Side-chain replacements in an antibody Fv directed at 3-deoxy-D-manno-octulosonate 8-phosphate phosphatase

The target sequence is: MKKLSWNKIKLLVLDFDGVMTDGFVYLNQDGVETVRCSRKDGLGIEFIQKIGIRVVVISREKNKVVEARCKKLKVPCFYGVANKKTLFESIVKKFKLSLHQTCYVGDDIIDIECVQIAGIGVVVGDAEPSVAKLSDYQTKRNGGDHAVREVCDCILLALKNKKSK

The starting heavy and light chains, each numbered sequentially, are: VH: EVQLVESGGGLVKPGGSLRLSCAASGFTISDNAMNWVRQAPGKGLEWVGRIKKEGSPNPTDYAAPVKGRFTISRDDSKNTLYLQMNSLKSEDTAVYYCTTLAKIPGSSTTDYYWGQGTLVTVSS VL: QSVLTQPPSVSGAPGQRVTISCTGSSSQSRYLDYVYWYQQLPGTAPKLIIYGEGNRPSGVPDRFSASKSGPSASLAITGLQAEDEADYYCQSPDSDPDTAFVFGTGTKVTVL

Backbone model:
């Protein structure tokens, strides 16, 4: 049985809500949003960046929480387009890669095109079932509960095995 | 210059079998999910089934009316998708299309492609 | 099993606007923000004209647009032209776990 080509990945593209978070928001009376993020995801992202894998975050809406998380992780964030497919394609073109070199991580129906066109389309453990059916890989971990770390580890393991040959 | 070309349609008696082919050019079928969609004469479109890209778990899904009778496969060396249809019924009479959202090798873009279809007629 | 219901036909004069509805069951209606629309000219394979949240593939004119009205998705064709005479189908992911996609019943657009 052939395995997914994790060793060919040069770009990891992450949706924010429901992937890097659990999809919940703490909202106060002033409309200030707070979310919970995984420190293990942060370490995983750091590890793959150090070996030359680019990491990018996509968000539908400009949001200070997303900006703060991306700034801390030192990853670019791209905002504000309704069409995630064309945004994803433009990012791949910007980095002069092909879609076969990409891994996309989503959780819901708005990710359906990106999950299908990525080299490896991933959904988190608690992703919408209709999108999970169309993915190449569903993480065991849920969004915001180290799902992104799991993906990073798949990439790291595959590149470690490639180097030892 | 992506192209999908279906073939193998024809007349078959109820209970019979037929294998359809979808030859792809301009992209690699094993890198993409591939779908079969059918259209009975004078009727609407109906999703038949799908095969996921190589390496995906649970690689095939089928619509309820064809589950257990139809099998989707591919041959990577021929870049060809197959639909094996067994225990054919008159309600399986349709034009069968293959379709995909294809990744082009070396490209950052994708597009939606359909073949021209192949007619299957199930009749006594 | 999911069903997407469309009117059997709609018609309009050249230059006018027509709309085509696509309505699902309560369980299916949550997917109707992400409806695909196909145009099928007589004797040809379907062609995708709307995907995702009202996005048009390259080469599809902006007189084709998608919208949602309550539990229904809609395709609008403005500036109706003779070449728009075709069958139109909606499609969405199916809420049924055994089915990846479901198509609508189809609508014939006639240009008067």
């Amino acid at each position: 049985m052939k395995k997914l080509s994790w060793n060919k990945i040069k770009l990891l593209v992450l949706d924010f809500d429901g992937v890097m978070t659990d999809g919940f928001v703490y909202l106060n009376q002033d409309g200030v949003e707070t979310v919970r993020c995984s420190r293990k995801d942060g370490l995983g992202i750091e590890f793959i960046q150090k070996i030359g894998i680019r990491v990018v975050v996509i968000s539908r809406e400009k949001n200070k929480v997303v900006e703060a998380r991306c700034k801390k992780l030192k990853v670019p964030c791209f905002y504000g387009v309704a069409n995630k497919k064309t945004l994803f394609e433009s990012i791949v073109k910007k980095f002069k890669l092909s879609l076969h070199q990409t891994c996309y991580v989503g959780d819901d129906i708005i990710d359906i095109e990106c999950v299908q066109i990525a080299g490896i389309g991933v959904v988190v453990g608690d992703a919408e079932p209709s999108v999970a059916k169309l993915s190449d890989y569903q993480t065991k971990r849920n969004g915001g509960d180290h799902a992104v770390r799991e993906v990073c580890d798949c990439i790291l393991l595959a590149l470690k095995n490639k180097k030892s040959k | 210059e992506v192209q999908l070309v279906e073939s193998g349609g024809g007349l078959v008696k109820p209970g019979g079998s037929l294998r359809l082919s979808c030859a792809a050019s301009g992209f690699t079928i094993s890198d993409n999910a591939m779908n079969w969609v059918r259209q009975a004469p004078g009727k609407g479109l109906e999703w038949v089934g799908r095969i996921k890209k190589e390496g995906s778990p649970n690689p095939t899904d089928y619509a309820a009316p064809v589950k257990g009778r139809f099998t989707i496969s591919r041959d990577d060396s021929k870049n060809t998708l197959y639909l094996q249809m067994n225990s054919l019924k008159s309600e399986d009479t349709a034009v069968y299309y293959c379709t995909t959202l294809a990744k082009i090798p070396g490209s950052s873009t994708t597009d939606y492609y359909w073949g021209q279809g192949t007619l299957v007629t199930v009749s006594s | 099993q999911s069903v997407l219901t469309q009117p059997p036909s709609v018609s309009g004069a050249p230059g006018q606007r027509v709309t085509i509805s696509c309505t699902g069951s309560s369980s299916q209606s949550r997917y109707l923000d992400y409806v695909y629309w196909y145009q099928q000219l007589p004797g040809t394979a379907p062609k995708l004209i709307i995907y995702g949240e009202g996005n048009r593939p390259s080469g599809v004119p902006d007189r084709f647009s998608a919208s949602k009205s309550g539990p229904s998705a809609s395709l609008a064709i403005t500036g109706l032209q003779a070449e728009d005479e075709a069958d139109y189908y909606c499609q969405s992911p199916d809420s049924d776990p055994d089915t990846a996609f479901v198509f609508g019943t189809g609508t014939k657009v006639t240009v008067l």

All structures and effects on binding described here are computed, and none has been measured.

Round 1. Light Tyr31 to Phe gives a predicted affinity on par with the running best, at this point the starting design, and is not kept. Phenylalanine still lies against target Ile109 and Ser130, but without the hydroxyl it cannot hydrogen bond to target Glu128. That bond appears dispensable, perhaps because light Arg30 already pairs with the same glutamate.

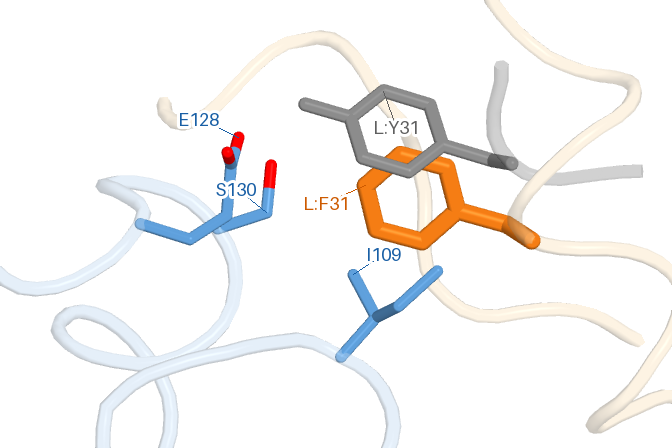
Light Tyr31 to Phe beside target Ile109, Glu128 and Ser130, with the old side chain gray, the new one orange and the target's residues blue. The close-ups each come from a single predicted structure, whose polar contacts are dashed; the text counts only contacts that most of the models share.

Round 2. Carrying heavy Gly55 to Tyr, the binder is expected to attach about as firmly as the running best, which stands. The glycine, in CDR-H2, only grazes the target's N-terminus, whereas the tyrosine rests against target Lys2 and Lys3. Neighboring heavy Glu54 loses its salt bridge to Lys2, however, so the gain and loss may cancel.

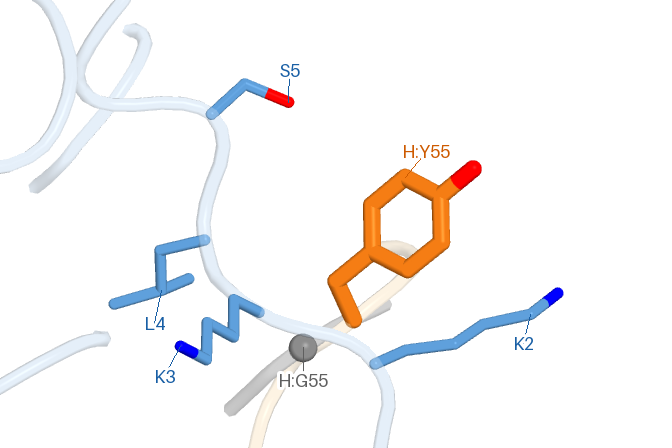
Heavy Gly55 to Tyr near target Lys2, Lys3 and Leu4.

Round 3. Here heavy Ser108 to Arg and light Tyr36 to Trp together lower predicted binding, and both are discarded. The serine sits against target Val92 and Lys93. Arginine leaves Val92, lies along target Lys93 and Lys96, and hydrogen bonds to the backbone of target Leu97, bringing positive charge to an already basic patch. In CDR-L1, tryptophan packs against target Ile112 but gives up the tyrosine's hydrogen bond to target Glu113. Charge repulsion or the lost bond could explain the decline, but neither replacement is tested alone.

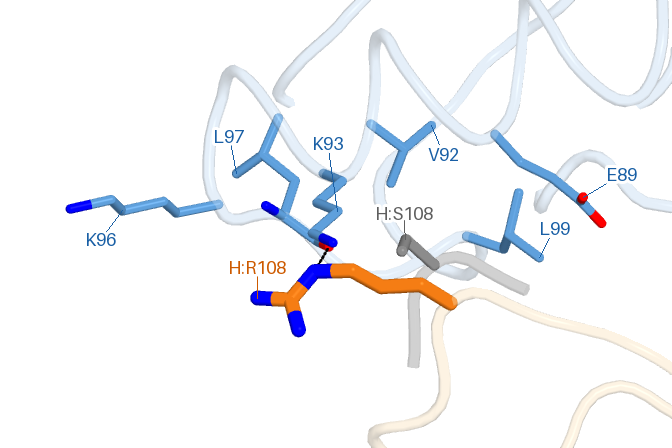
Heavy Ser108 to Arg near target Val92, Lys93, Lys96 and Leu97.

Round 4. If the binder takes on heavy Lys52 to His, its predicted engagement with the target is preserved, and the running best is unchanged. Histidine keeps the lysine's hydrogen bond to the backbone of target Lys133 and adds contact with target Leu134. Nearby, heavy Arg50 loses its bond to that backbone and heavy Ser56 its bond to target Asp136, which may offset the added packing.

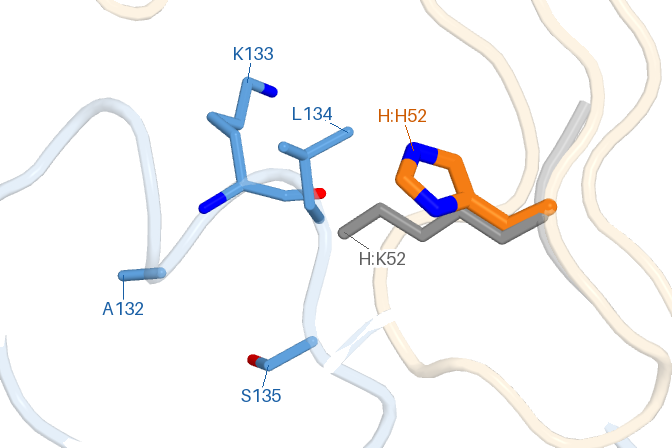
Heavy Lys52 to His beside target Lys133 and Leu134.

Round 5. Modeling suggests that, with heavy Asp31 to Thr and light Asp96 to Glu, the binder retains its affinity, and neither is adopted. In CDR-H1, threonine still touches target His100 but lacks the aspartate's hydrogen bond to it. Light residue 96, previously a marginal contact, now bonds through its backbone to target Lys133, as does light Asp94, while heavy Lys52 and light Pro97 cease to. Lys133 seems to exchange partners without net benefit.

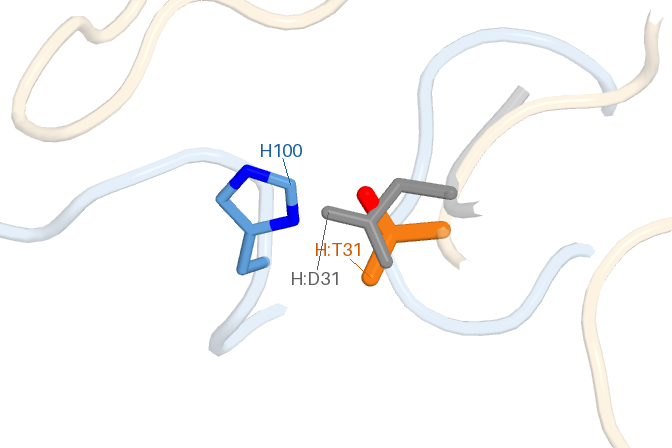
Heavy Asp31 to Thr next to target His100.

Round 6. In silico, the light Pro93 to Leu variant improves in affinity over the running best and takes its place. From CDR-L3, proline reaches only target Ile112, while leucine extends to target Ser130 and Leu134 as well. Light Tyr34 also gains contact with Ile112 and a hydrogen bond to target Glu113. The likely reason for the improvement is that the longer, branched side chain fills a largely nonpolar space that proline leaves open.

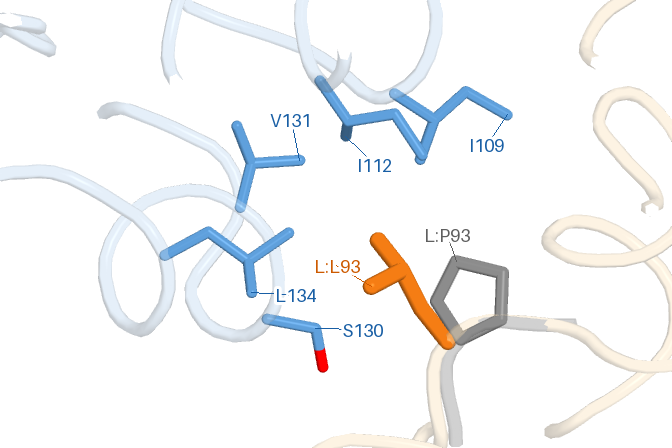
Light Pro93 to Leu among target Ile109, Ile112, Ser130 and Leu134.

Round 7. Carrying heavy Ser56 to Ala and heavy Thr110 to Ser, the binder is predicted to attach more firmly, and both join light Leu93 in the new running best. Alanine exchanges a hydrogen bond to target Asp136 for simple packing. In CDR-H3, serine keeps the threonine's side-chain and backbone hydrogen bonds to target Lys85 and Glu89, and its contact with target Ile117. Heavy Ser107 gains a backbone-to-backbone bond with target Leu99, and heavy Lys103 reaches target Ala118. Removing a methyl group may let the loop settle closer, although the credit cannot be assigned to either replacement.

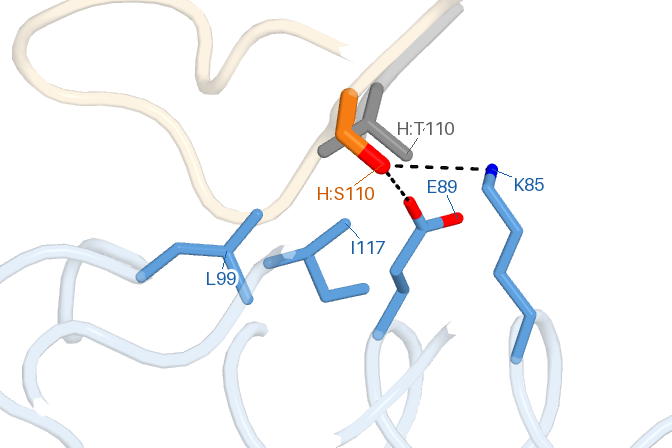
Heavy Thr110 to Ser beside target Lys85, Glu89 and Ile117.

Round 8. Here light Tyr31 to Asp keeps predicted binding steady and is not carried forward. The short, acidic side chain makes no lasting contact, giving up the tyrosine's interactions with target Ile109, Ser130 and Glu128. Elsewhere, target Lys133 loses a salt bridge to heavy Asp61 but gains bonds to the backbone of light Asp96 and Thr99. Together with the phenylalanine result, this suggests that neither the hydroxyl nor the ring is essential.

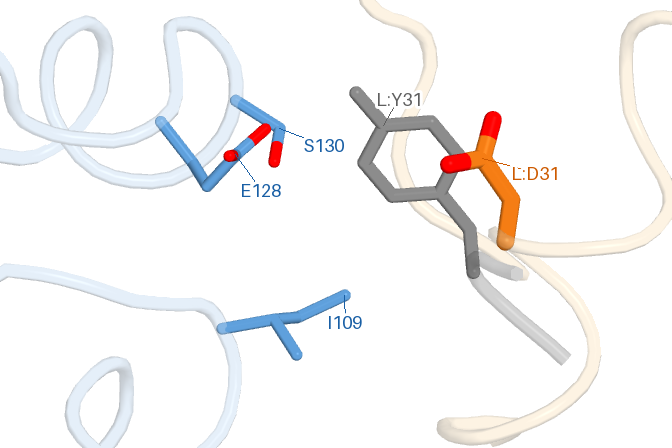
Light Tyr31 to Asp near target Ile109, Glu128 and Ser130.

Round 9. With light Asn55 to Asp, engagement in the model is likewise preserved, so the asparagine stays. Both side chains rest against target Asn83 from CDR-L2, and aspartate adds a hydrogen bond to it. Such a bond may gain little if it merely replaces bonds to water.

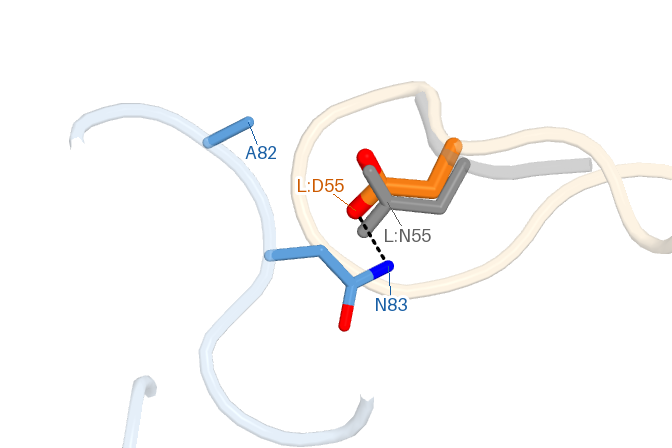
Light Asn55 to Asp beside target Ala82 and Asn83.

Round 10. Modeling suggests that, upon heavy Ser110 to Tyr, the binder loses a great deal of affinity, and the serine is retained. Tyrosine still hydrogen bonds to target Lys85 and Glu89 and packs against them and target Leu99 and Ile117, but the backbone hydrogen bonds made at this position disappear. Heavy Leu101 also loses contact with target Glu113, and light Tyr34 its bonds to Glu113 and the backbone of target Ile110. A site that accommodates threonine and serine is probably too tight for a ring, which would push the surrounding loops out of place.

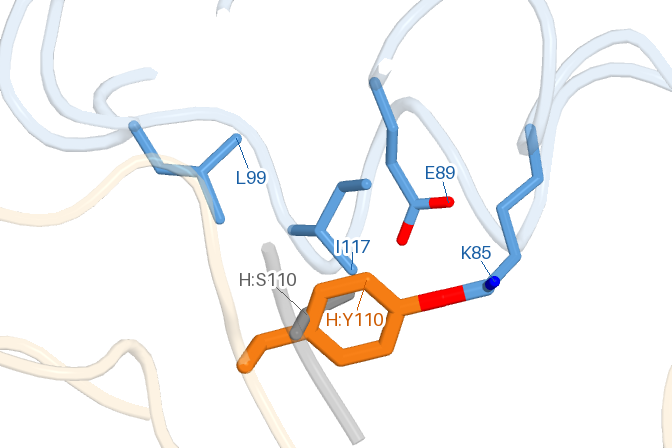
Heavy Ser110 to Tyr among target Lys85, Glu89, Leu99 and Ile117.

Round 11. In silico, the variant with heavy Arg50 to His and light Gly52 to Thr matches the running best in affinity and does not displace it. Histidine largely withdraws from target Lys133 and Leu134, where arginine supplies a hydrogen bond and packing, respectively. Threonine packs against and hydrogen bonds to target Glu113, which glycine scarcely reaches. A loss on the heavy chain may balance a gain on the light, or both may be minor.

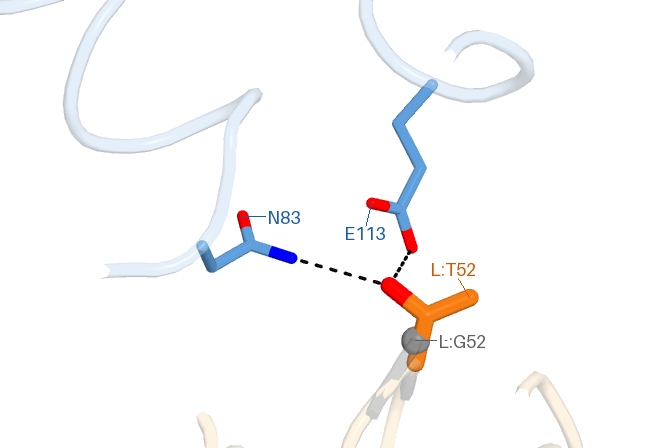
Light Gly52 to Thr near target Asn83 and Glu113.

Round 12. Carrying heavy Asp31 to Glu and heavy Pro57 to Val, the binder is expected to attach with about equal firmness, and the pair is set aside. Glutamate reproduces the aspartate's packing and hydrogen bond with target His100. Valine, which unlike proline has a backbone amide hydrogen, forms a backbone-to-backbone bond with target Asp136, where there was little contact before. The contacts do not explain why this brings no gain.

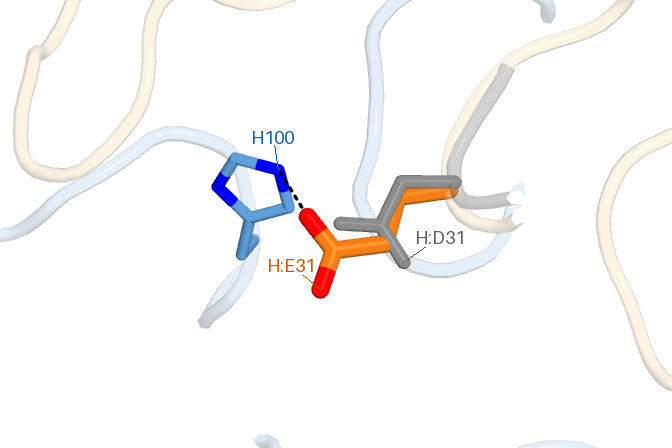
Heavy Asp31 to Glu next to target His100.

Round 13. Here heavy Gly106 to Phe and light Tyr34 to Arg leave predicted binding steady, and neither is kept. Phenylalanine, like glycine, only brushes target Ser98. Arginine converts the tyrosine's hydrogen bond with target Glu113 into a salt bridge, keeps the bond to the backbone of target Ile110 and adds one to that of target Ile109. It still packs against target Ile110 and Ile112, though no longer against Ile109 or Glu113. A long side chain with a hydrogen-donating tip seems able to do much the same work as the tyrosine.

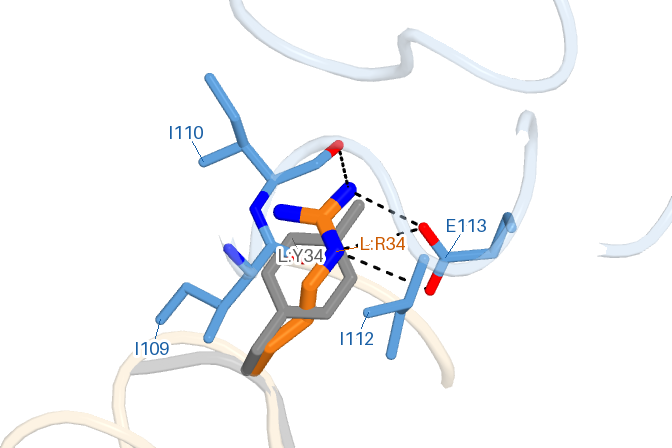
Light Tyr34 to Arg among target Ile109, Ile110, Ile112 and Glu113.

Round 14. If the binder takes on heavy Ser108 to Ala, its modeled engagement is preserved, and the running best again stands. Alanine lies against target Val92 and Lys93 just as serine does, suggesting that the hydroxyl contributes little.

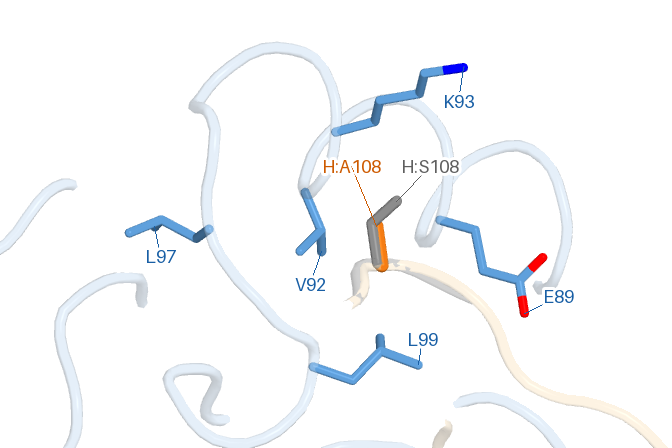
Heavy Ser108 to Ala beside target Val92 and Lys93.

The best design overall is that of round 7, combining light Pro93 to Leu, heavy Ser56 to Ala and heavy Thr110 to Ser. It is predicted to bind better than the starting design, with a confidently modeled interface. Its sequence is: VH: EVQLVESGGGLVKPGGSLRLSCAASGFTISDNAMNWVRQAPGKGLEWVGRIKKEGAPNPTDYAAPVKGRFTISRDDSKNTLYLQMNSLKSEDTAVYYCTTLAKIPGSSTSDYYWGQGTLVTVSS VL: QSVLTQPPSVSGAPGQRVTISCTGSSSQSRYLDYVYWYQQLPGTAPKLIIYGEGNRPSGVPDRFSASKSGPSASLAITGLQAEDEADYYCQSLDSDPDTAFVFGTGTKVTVL

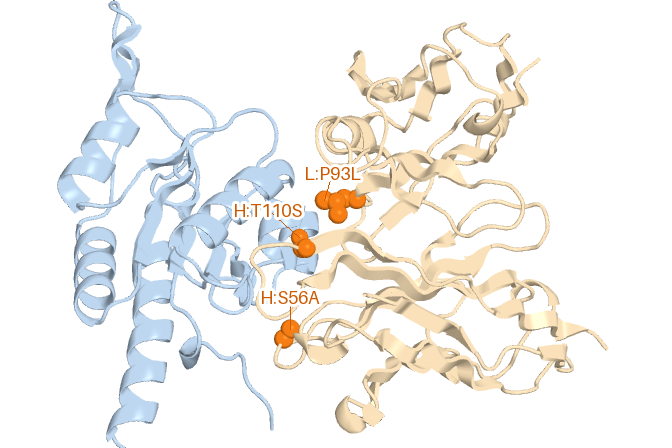
The final complex, with the target pale blue, the binder pale orange and the side chains that differ from the start shown as orange spheres.

Against this target, the predictions point most clearly to two positions. At light 93 they favor a branched hydrophobic side chain that spans target Ile109, Ile112, Ser130 and Leu134. At heavy 110 they favor a small hydroxyl-bearing residue that lets both side chain and backbone bond to target Lys85 and Glu89. The best design pairs serine there with alanine at heavy 56, against target Asp136.

Around these, light Tyr34 and Tyr36 donate hydrogen bonds to target Glu113, a role arginine can also fill at light 34, and serine or alanine at heavy 108 fits against target Val92 and Lys93. Heavy Leu101 and Lys103 cover target Ile117, and heavy Lys53 pairs with target Asp136, although these are never varied. Light 31 and 55 and heavy 31, 52 and 55 tolerate the replacements tried, and added hydrogen bonds alone do not reliably improve predicted binding. The predictions argue against arginine at heavy 108 combined with tryptophan at light 36, and most strongly against a bulky ring at heavy 110.